The target is a bacterial protein described as a selenocysteine-containing oxidoreductase, and the sequence used here may be just one domain of it. The site is a largely helical surface, rich in hydrophobic side chains and dotted with polar ones. The binder is a 67-residue minibinder.

Target sequence: MERRLFFLINMAQRKMFRYVDSACEAELGFSVTQVAALLFIARHEGGLQKDLGAALALNKPAVTGLCGRMEQNGLIERRPCEQDGRASRLYLTPQGKAVLPRVMPLLTRMNASLAADFSDEELDVVVRFLNKVMDNFA

Starting binder: MSALQKMISIAERKLSKEEKDSVFFRMFVAGRQPGASAESYSAVLRSSPVFEDPEFKAAYEEFKKEN

At the start, the binder's second helix supplies most of the interface, laying Phe25 and Phe28 against hydrophobic target residues that include Phe17, Val20, Val32 and Leu39. Its third helix and the adjoining loops meet the target around Phe40, Arg43 and Ala55. None of these binders was made or tested, so every structure and binding effect is a prediction.

Each mutant carries one swap in the binder and is compared with the working design, the best sequence so far. A swap is carried forward only if it improves on that design.

## Mutant 1: p.Ser9Glu

Ser9, in the binder's first helix, has no steady contact with the target. Modelled against the target, p.Ser9Glu gives essentially no change in affinity. Glutamate finds no partner either, which probably explains why the added charge matters so little. Ser9 stays.

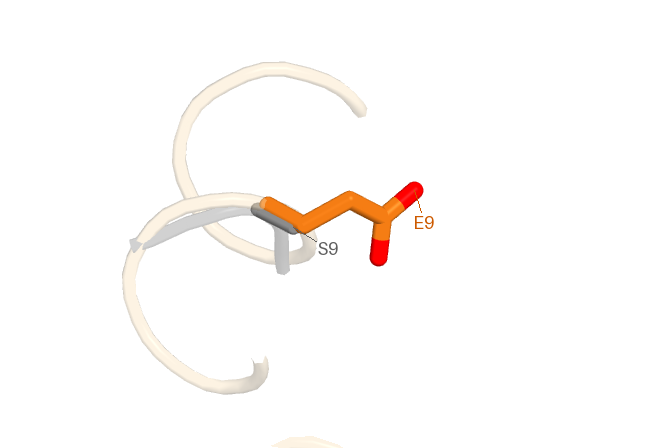
The p.Ser9Glu swap, old side chain gray and new orange, with no target residue (blue in these close-ups) near enough to draw. Throughout, dashed lines are the polar contacts of just the one model drawn; the text goes by what most predictions agree on, which may be fewer bonds.

## Mutant 2: p.Asp53Ser

Binder Asp53 lies in a loop and makes no lasting target contact. With p.Asp53Ser in place, the binder is predicted to fall far short of the working design. The mutant cannot be placed on the target with confidence. Contacts do not explain this, though the aspartate may help shape the binder's own loop.

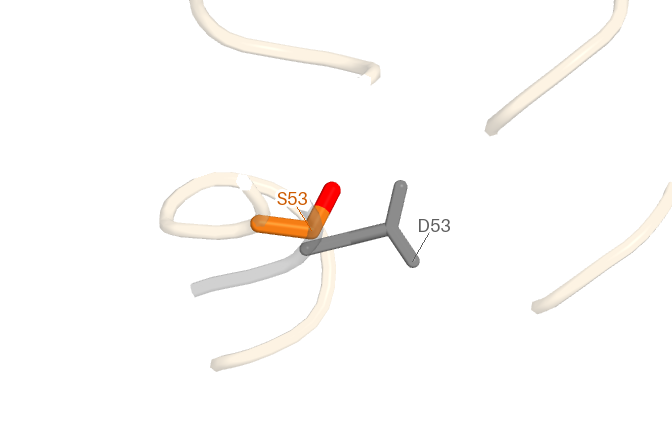
The p.Asp53Ser swap, overlaid on the working design's pose, with no target residue close enough to show.

## Mutant 3: p.Val44Ser

Val44, in the binder's third helix, rests against target Ala55. In the prediction, p.Val44Ser appears to compromise binding severely. No reliable pose emerges. Serine is smaller and polar, so it probably removes hydrophobic packing that helps seat this helix.

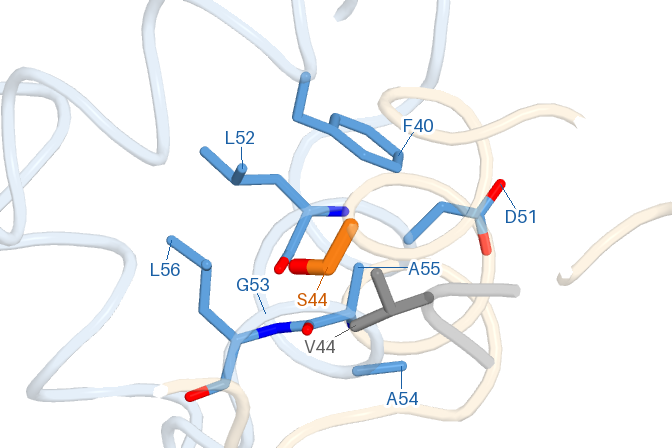
The p.Val44Ser swap, overlaid on the working design's pose, near target Phe40, Ala54, Ala55 and Leu56.

## Mutant 4: p.Pro49Arg

The binder's loop residue Pro49 leans on target Arg43. For p.Pro49Arg, computed affinity is about unchanged. The new arginine only grazes Arg43, and binder Arg32 loses touch with target Gln13, while binder Ser22 settles against target Met104. The proline's packing seems dispensable, but with no gain it stays.

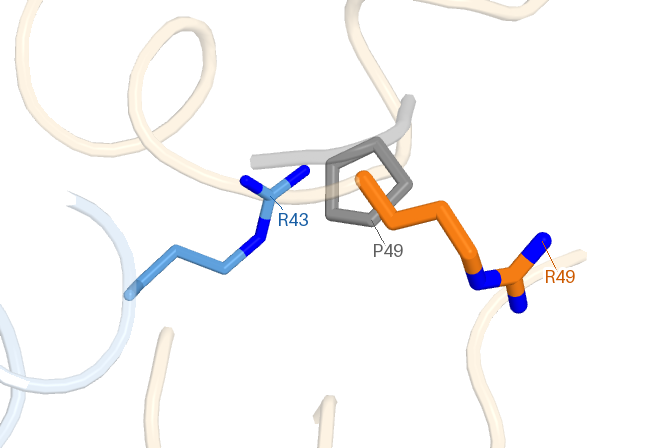
The p.Pro49Arg swap beside target Arg43.

## Mutant 5: p.Gln5Glu

Gln5, in the binder's first helix, hydrogen-bonds to target Asp135. Carrying p.Gln5Glu, the binder is expected to roughly match the working design. The swap trades that bond for two neighboring negative charges at little apparent cost, suggesting that this contact contributes little. Gln5 stays.

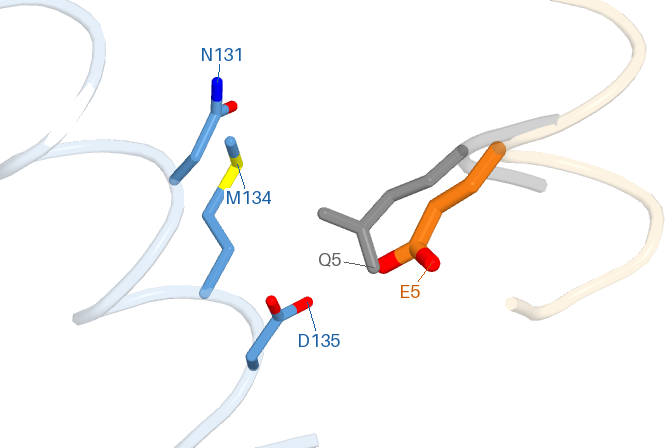
The p.Gln5Glu swap with target Asn131, Met134 and Asp135.

## Mutant 6: p.Ala36Ile

Ala36 sits in a binder loop, just brushing target Ala57. As modelled, p.Ala36Ile appears to weaken binding greatly. The mutant has no dependable bound position. Isoleucine is bulky and branches close to the backbone, so it may crowd or distort the loop.

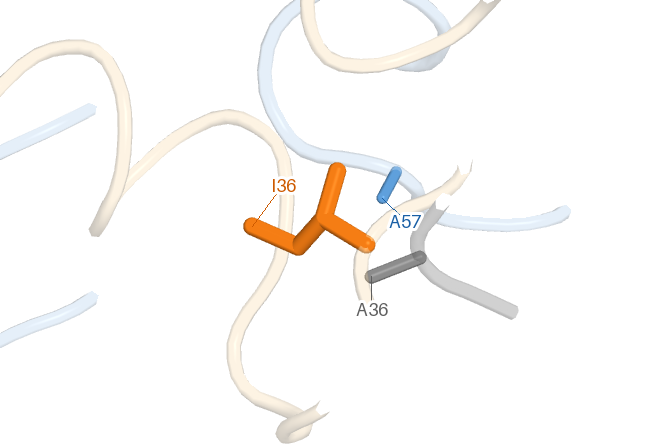
The p.Ala36Ile swap, overlaid on the working design's pose, beside target Ala57.

## Mutant 7: p.Ser22Val

Ser22, in the binder's second helix, makes only glancing contact with target Leu39 and Met104. Set against the target, p.Ser22Val brings a predicted gain in affinity. Valine packs against both residues, and its two methyl groups likely suit these oily neighbors better than a hydroxyl does. Elsewhere, binder Ser47 gains a backbone hydrogen bond to target Arg43, while binder Arg26 and Val29 each shed a contact. Val22 joins the working design.

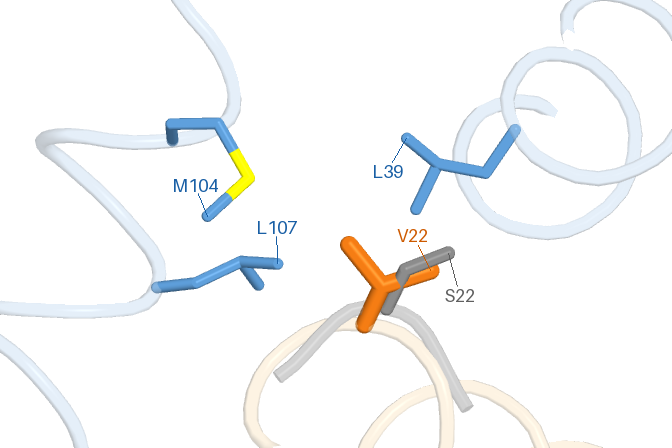
The p.Ser22Val swap among target Leu39, Met104 and Leu107.

## Mutant 8: p.Ser40Leu

Ser40, in the binder's third helix, skims target Ala54 and Ala57. With p.Ser40Leu, the binder is predicted to underperform the working design by a wide margin. Leucine reaches target Ala55, but binder Val44 loses that same partner, and binder Phe25 parts from target Val20. The larger side chain may displace useful packing instead of adding to it.

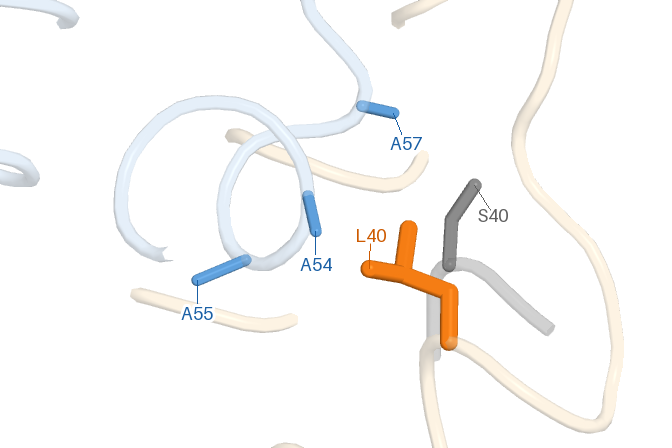
The p.Ser40Leu swap with target Ala54, Ala55 and Ala57.

## Mutant 9: p.Ser48Thr

The binder's Ser48, in a loop, lightly touches target Arg43. By computation, p.Ser48Thr appears to reduce binding. Threonine holds no steady contact, and neighboring Ser47 loses its backbone hydrogen bond to the target's Arg43. One extra methyl group may be enough to shift the backbone here.

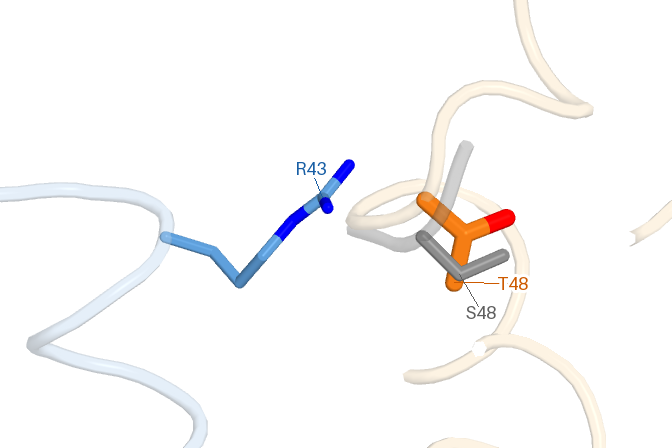
The p.Ser48Thr swap next to target Arg43.

## Mutant 10: p.Phe25Tyr

Phe25, in the binder's second helix, nestles among target Val20, Cys24, Val32, Val35, Ala36, Leu39 and Leu107. The p.Phe25Tyr variant shows a large loss in predicted affinity. No convincing complex forms in the model. Tyrosine adds only a hydroxyl, but a snug hydrophobic pocket probably offers it neither room nor a good hydrogen-bond partner.

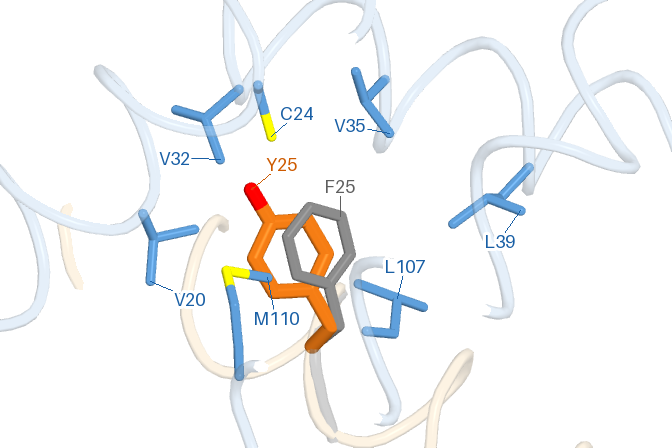
The p.Phe25Tyr swap, overlaid on the working design's pose, among target Val20, Cys24, Val32, Val35, Leu39 and Leu107.

## Mutant 11: p.Val29Leu

One helical turn along, binder Val29 contacts target Ala36. With p.Val29Leu in place, modelled binding falls far below that of the working design. Leucine meets target Phe17 and Val32 instead, while binder Phe28, Ala30 and Val44 lose their respective contacts with target Val20, Leu56 and Ala55. The longer side chain may lever the helix out of its close fit.

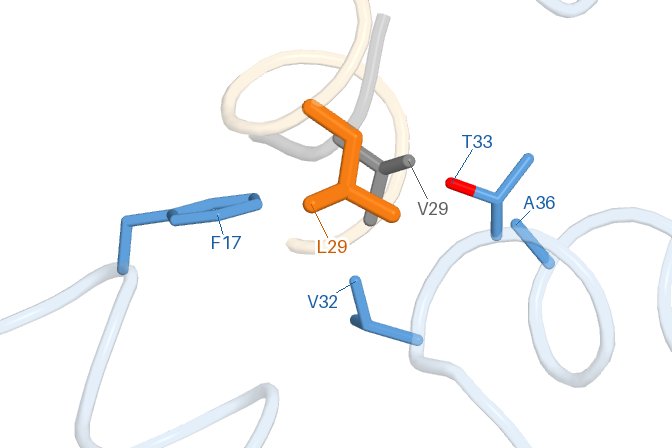
The p.Val29Leu swap with target Phe17, Val32, Thr33 and Ala36.

## Mutant 12: p.Asp21Met

Asp21, in the binder's second helix, hydrogen-bonds to target Asn111 in the working design. In the calculation, p.Asp21Met appears to boost binding. Methionine gives up the bond but lies along target Met104, Leu107, Thr108 and Asn111, and binder Ala43 picks up target Ala54. A flexible, nonpolar chain probably suits this partly hydrophobic patch better than a carboxylate, which is costly to strip of water. Met21 is carried forward alongside Val22.

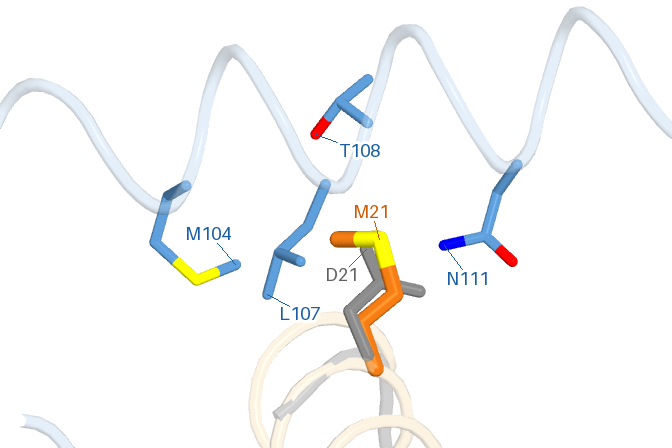
The p.Asp21Met swap against target Met104, Leu107, Thr108 and Asn111.

## Mutant 13: p.Gln33Glu

The binder's loop residue Gln33 lies against target Ala57 and Leu58. For p.Gln33Glu, the model gives a loss in affinity. Glutamate keeps both contacts, but binder Met21 leaves target Asn111, and the backbone hydrogen bond from binder Ser47 to target Arg43 disappears. As the two side chains are similar in shape, the likely problem is charge beside nonpolar residues.

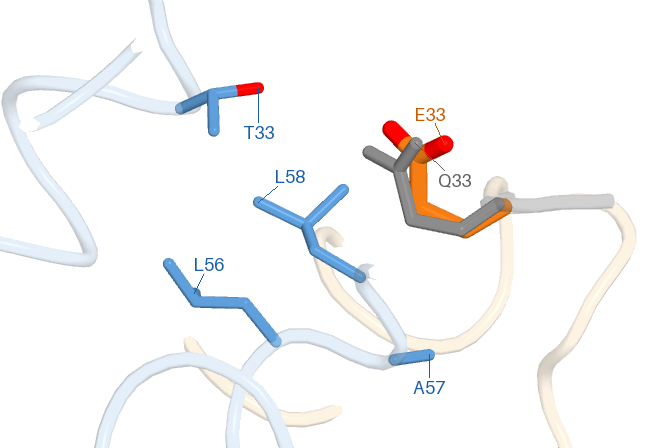
The p.Gln33Glu swap near target Thr33, Leu56, Ala57 and Leu58.

## Mutant 14: p.Phe25Leu

Binder Phe25 now touches target Val32, Val35, Ala36, Leu39 and Leu107. With p.Phe25Leu, the binder is expected to trail the working design badly. Leucine fails to reach Val35 and Leu39, and several surrounding contacts rearrange. Together with the tyrosine result, this suggests that the pocket needs the full aromatic ring with nothing polar added.

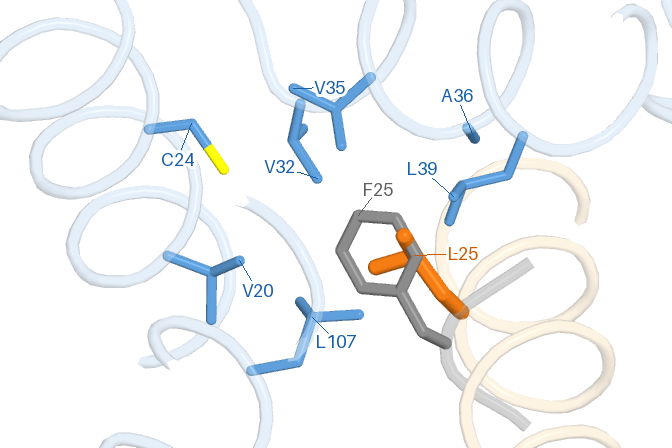
The p.Phe25Leu swap among target Val32, Val35, Ala36, Leu39 and Leu107.

## Mutant 15: p.Pro49Gly

Binder Pro49 still rests on target Arg43. As predicted here, p.Pro49Gly appears to compromise binding heavily. The pose becomes uncertain. Since arginine was tolerated with hardly any contact, lost packing is an unlikely cause, and glycine more probably leaves the loop too flexible.

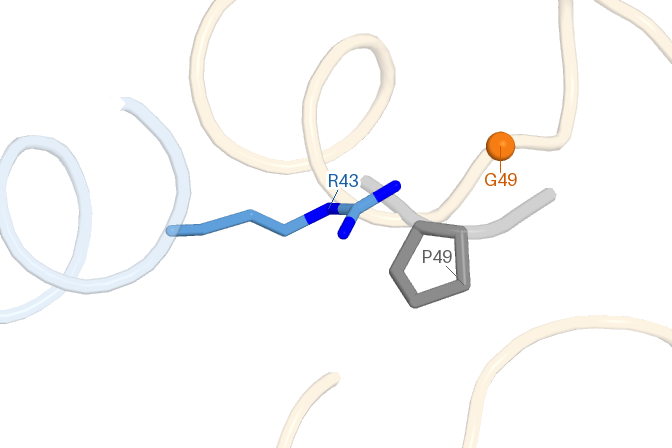
The p.Pro49Gly swap, overlaid on the working design's pose, beside target Arg43.

## Mutant 16: p.Arg26Phe

Arg26, in the binder's second helix, lies against target Phe40. Assessed against the target, p.Arg26Phe gives a steep drop in computed affinity. Yet the ring touches target Ala36, Phe40 and Leu56, and binder Ser40 gains a hydrogen bond to the backbone of target Ala54. These contacts do not account for the result, though a rigid ring may fit awkwardly here.

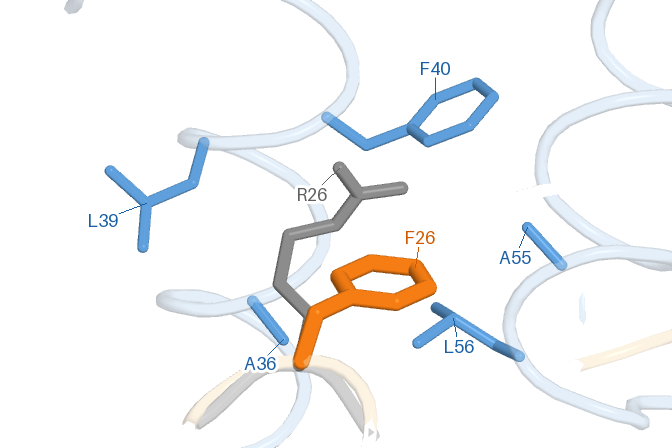
The p.Arg26Phe swap with target Ala36, Leu39, Phe40, Ala55 and Leu56.

## Mutant 17: p.Arg26Ile

The same binder arginine, resting on target Phe40, now gives way to an aliphatic side chain. With p.Arg26Ile in place, the binder is predicted to be about level with the working design. Isoleucine contacts target Ala36, Leu39 and Phe40, while binder Ala43 loses target Ala54. The positive charge thus seems unnecessary, and phenylalanine's problem was more likely its shape. Arg26 stays.

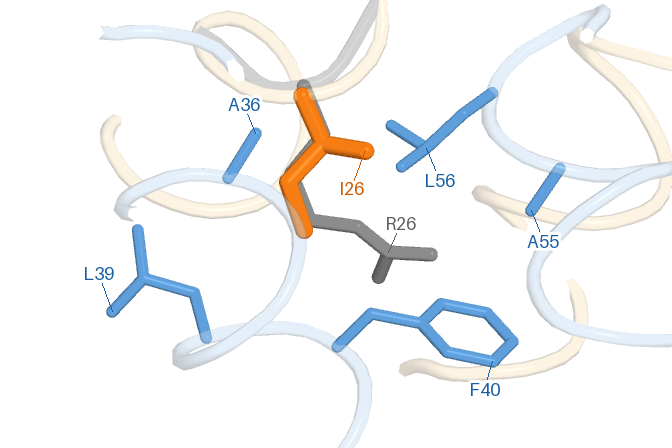
The p.Arg26Ile swap with target Ala36, Leu39, Phe40, Ala55 and Leu56.

## Mutant 18: p.Ser40Tyr

In the current working design, binder Ser40 sits against target Ala57. In the model, p.Ser40Tyr appears to weaken binding sharply. Tyrosine keeps that contact, but binder Met21, Gln33 and Ala43 lose target Asn111, Leu58 and Ala54, respectively. As with leucine, extra bulk here seems to unsettle the wider interface.

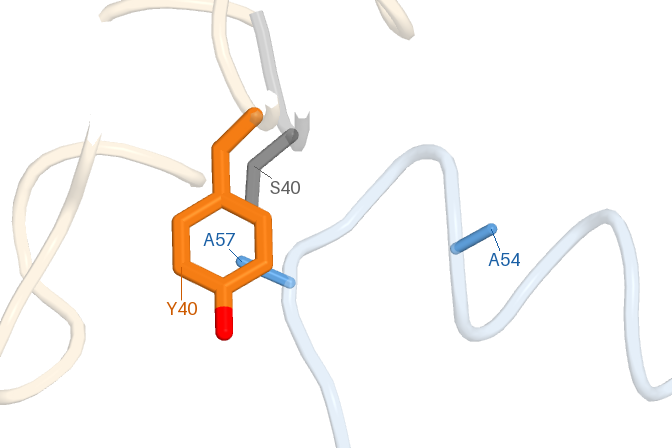
The p.Ser40Tyr swap near target Ala54 and Ala57.

## Mutant 19: p.Glu18Ile

Glu18, early in the binder's second helix, touches target Met104. Variant p.Glu18Ile shows a large predicted loss in affinity. Isoleucine still touches Met104, and only the contact between binder Ala43 and target Ala54 goes. That also happened harmlessly with p.Arg26Ile, so contacts leave this result unexplained. Glutamate may help stabilize the start of the helix.

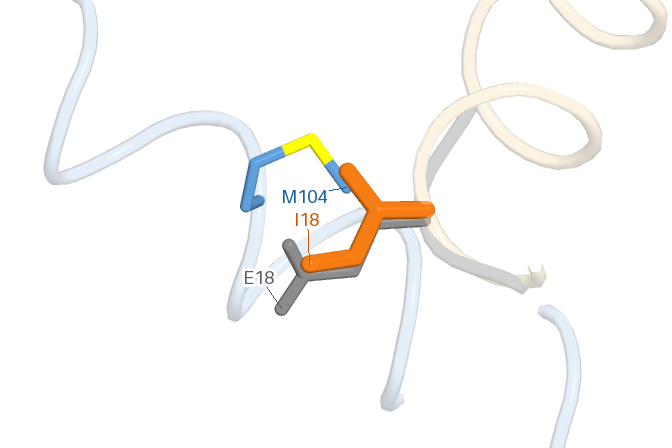
The p.Glu18Ile swap beside target Met104.

## What this target wants from a binder

The best design combines p.Ser22Val and p.Asp21Met. It is predicted to bind far better than the starting binder, with a confidently modelled interface.

Final binder: MSALQKMISIAERKLSKEEKMVVFFRMFVAGRQPGASAESYSAVLRSSPVFEDPEFKAAYEEFKKEN

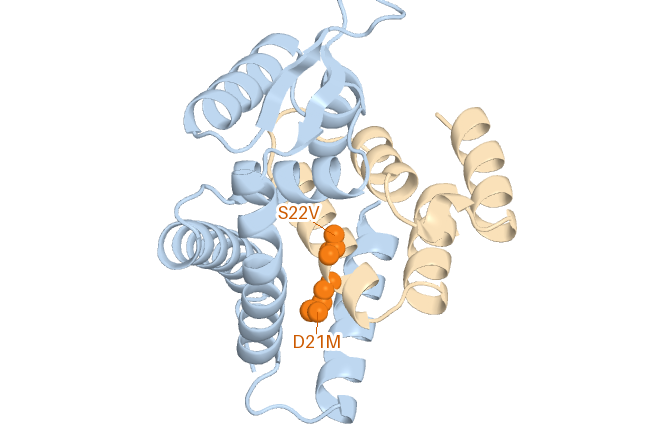
The final complex, target pale blue and binder pale orange, with the side chains that differ from the start as orange spheres.

The predictions favor a closely fitted hydrophobic face on the binder's second helix. Phe25 anchors it in the pocket around target Val32, Val35, Leu39 and Leu107, where neither tyrosine nor leucine substitutes. Methionine at binder position 21 and valine at 22 extend that face over target Met104, while position 29 prefers compact valine to leucine. Binder Phe28 covers target Met16, Phe17 and Val20, although it was never varied.

Beyond that helix, the models favor nonpolar valine at binder position 44, small residues at 36 and 40, neutral glutamine at 33 and serine at 48. Glu18 and Asp53 are best kept, for reasons their contacts do not reveal. Positions 5 and 9 tolerate glutamate, 26 accepts isoleucine but not phenylalanine, and 49 accepts arginine but not glycine. Overall, the predictions reward nonpolar side chains that fill available space near target Met104, and discourage added bulk, charge or buried hydroxyl groups where the fit is already close.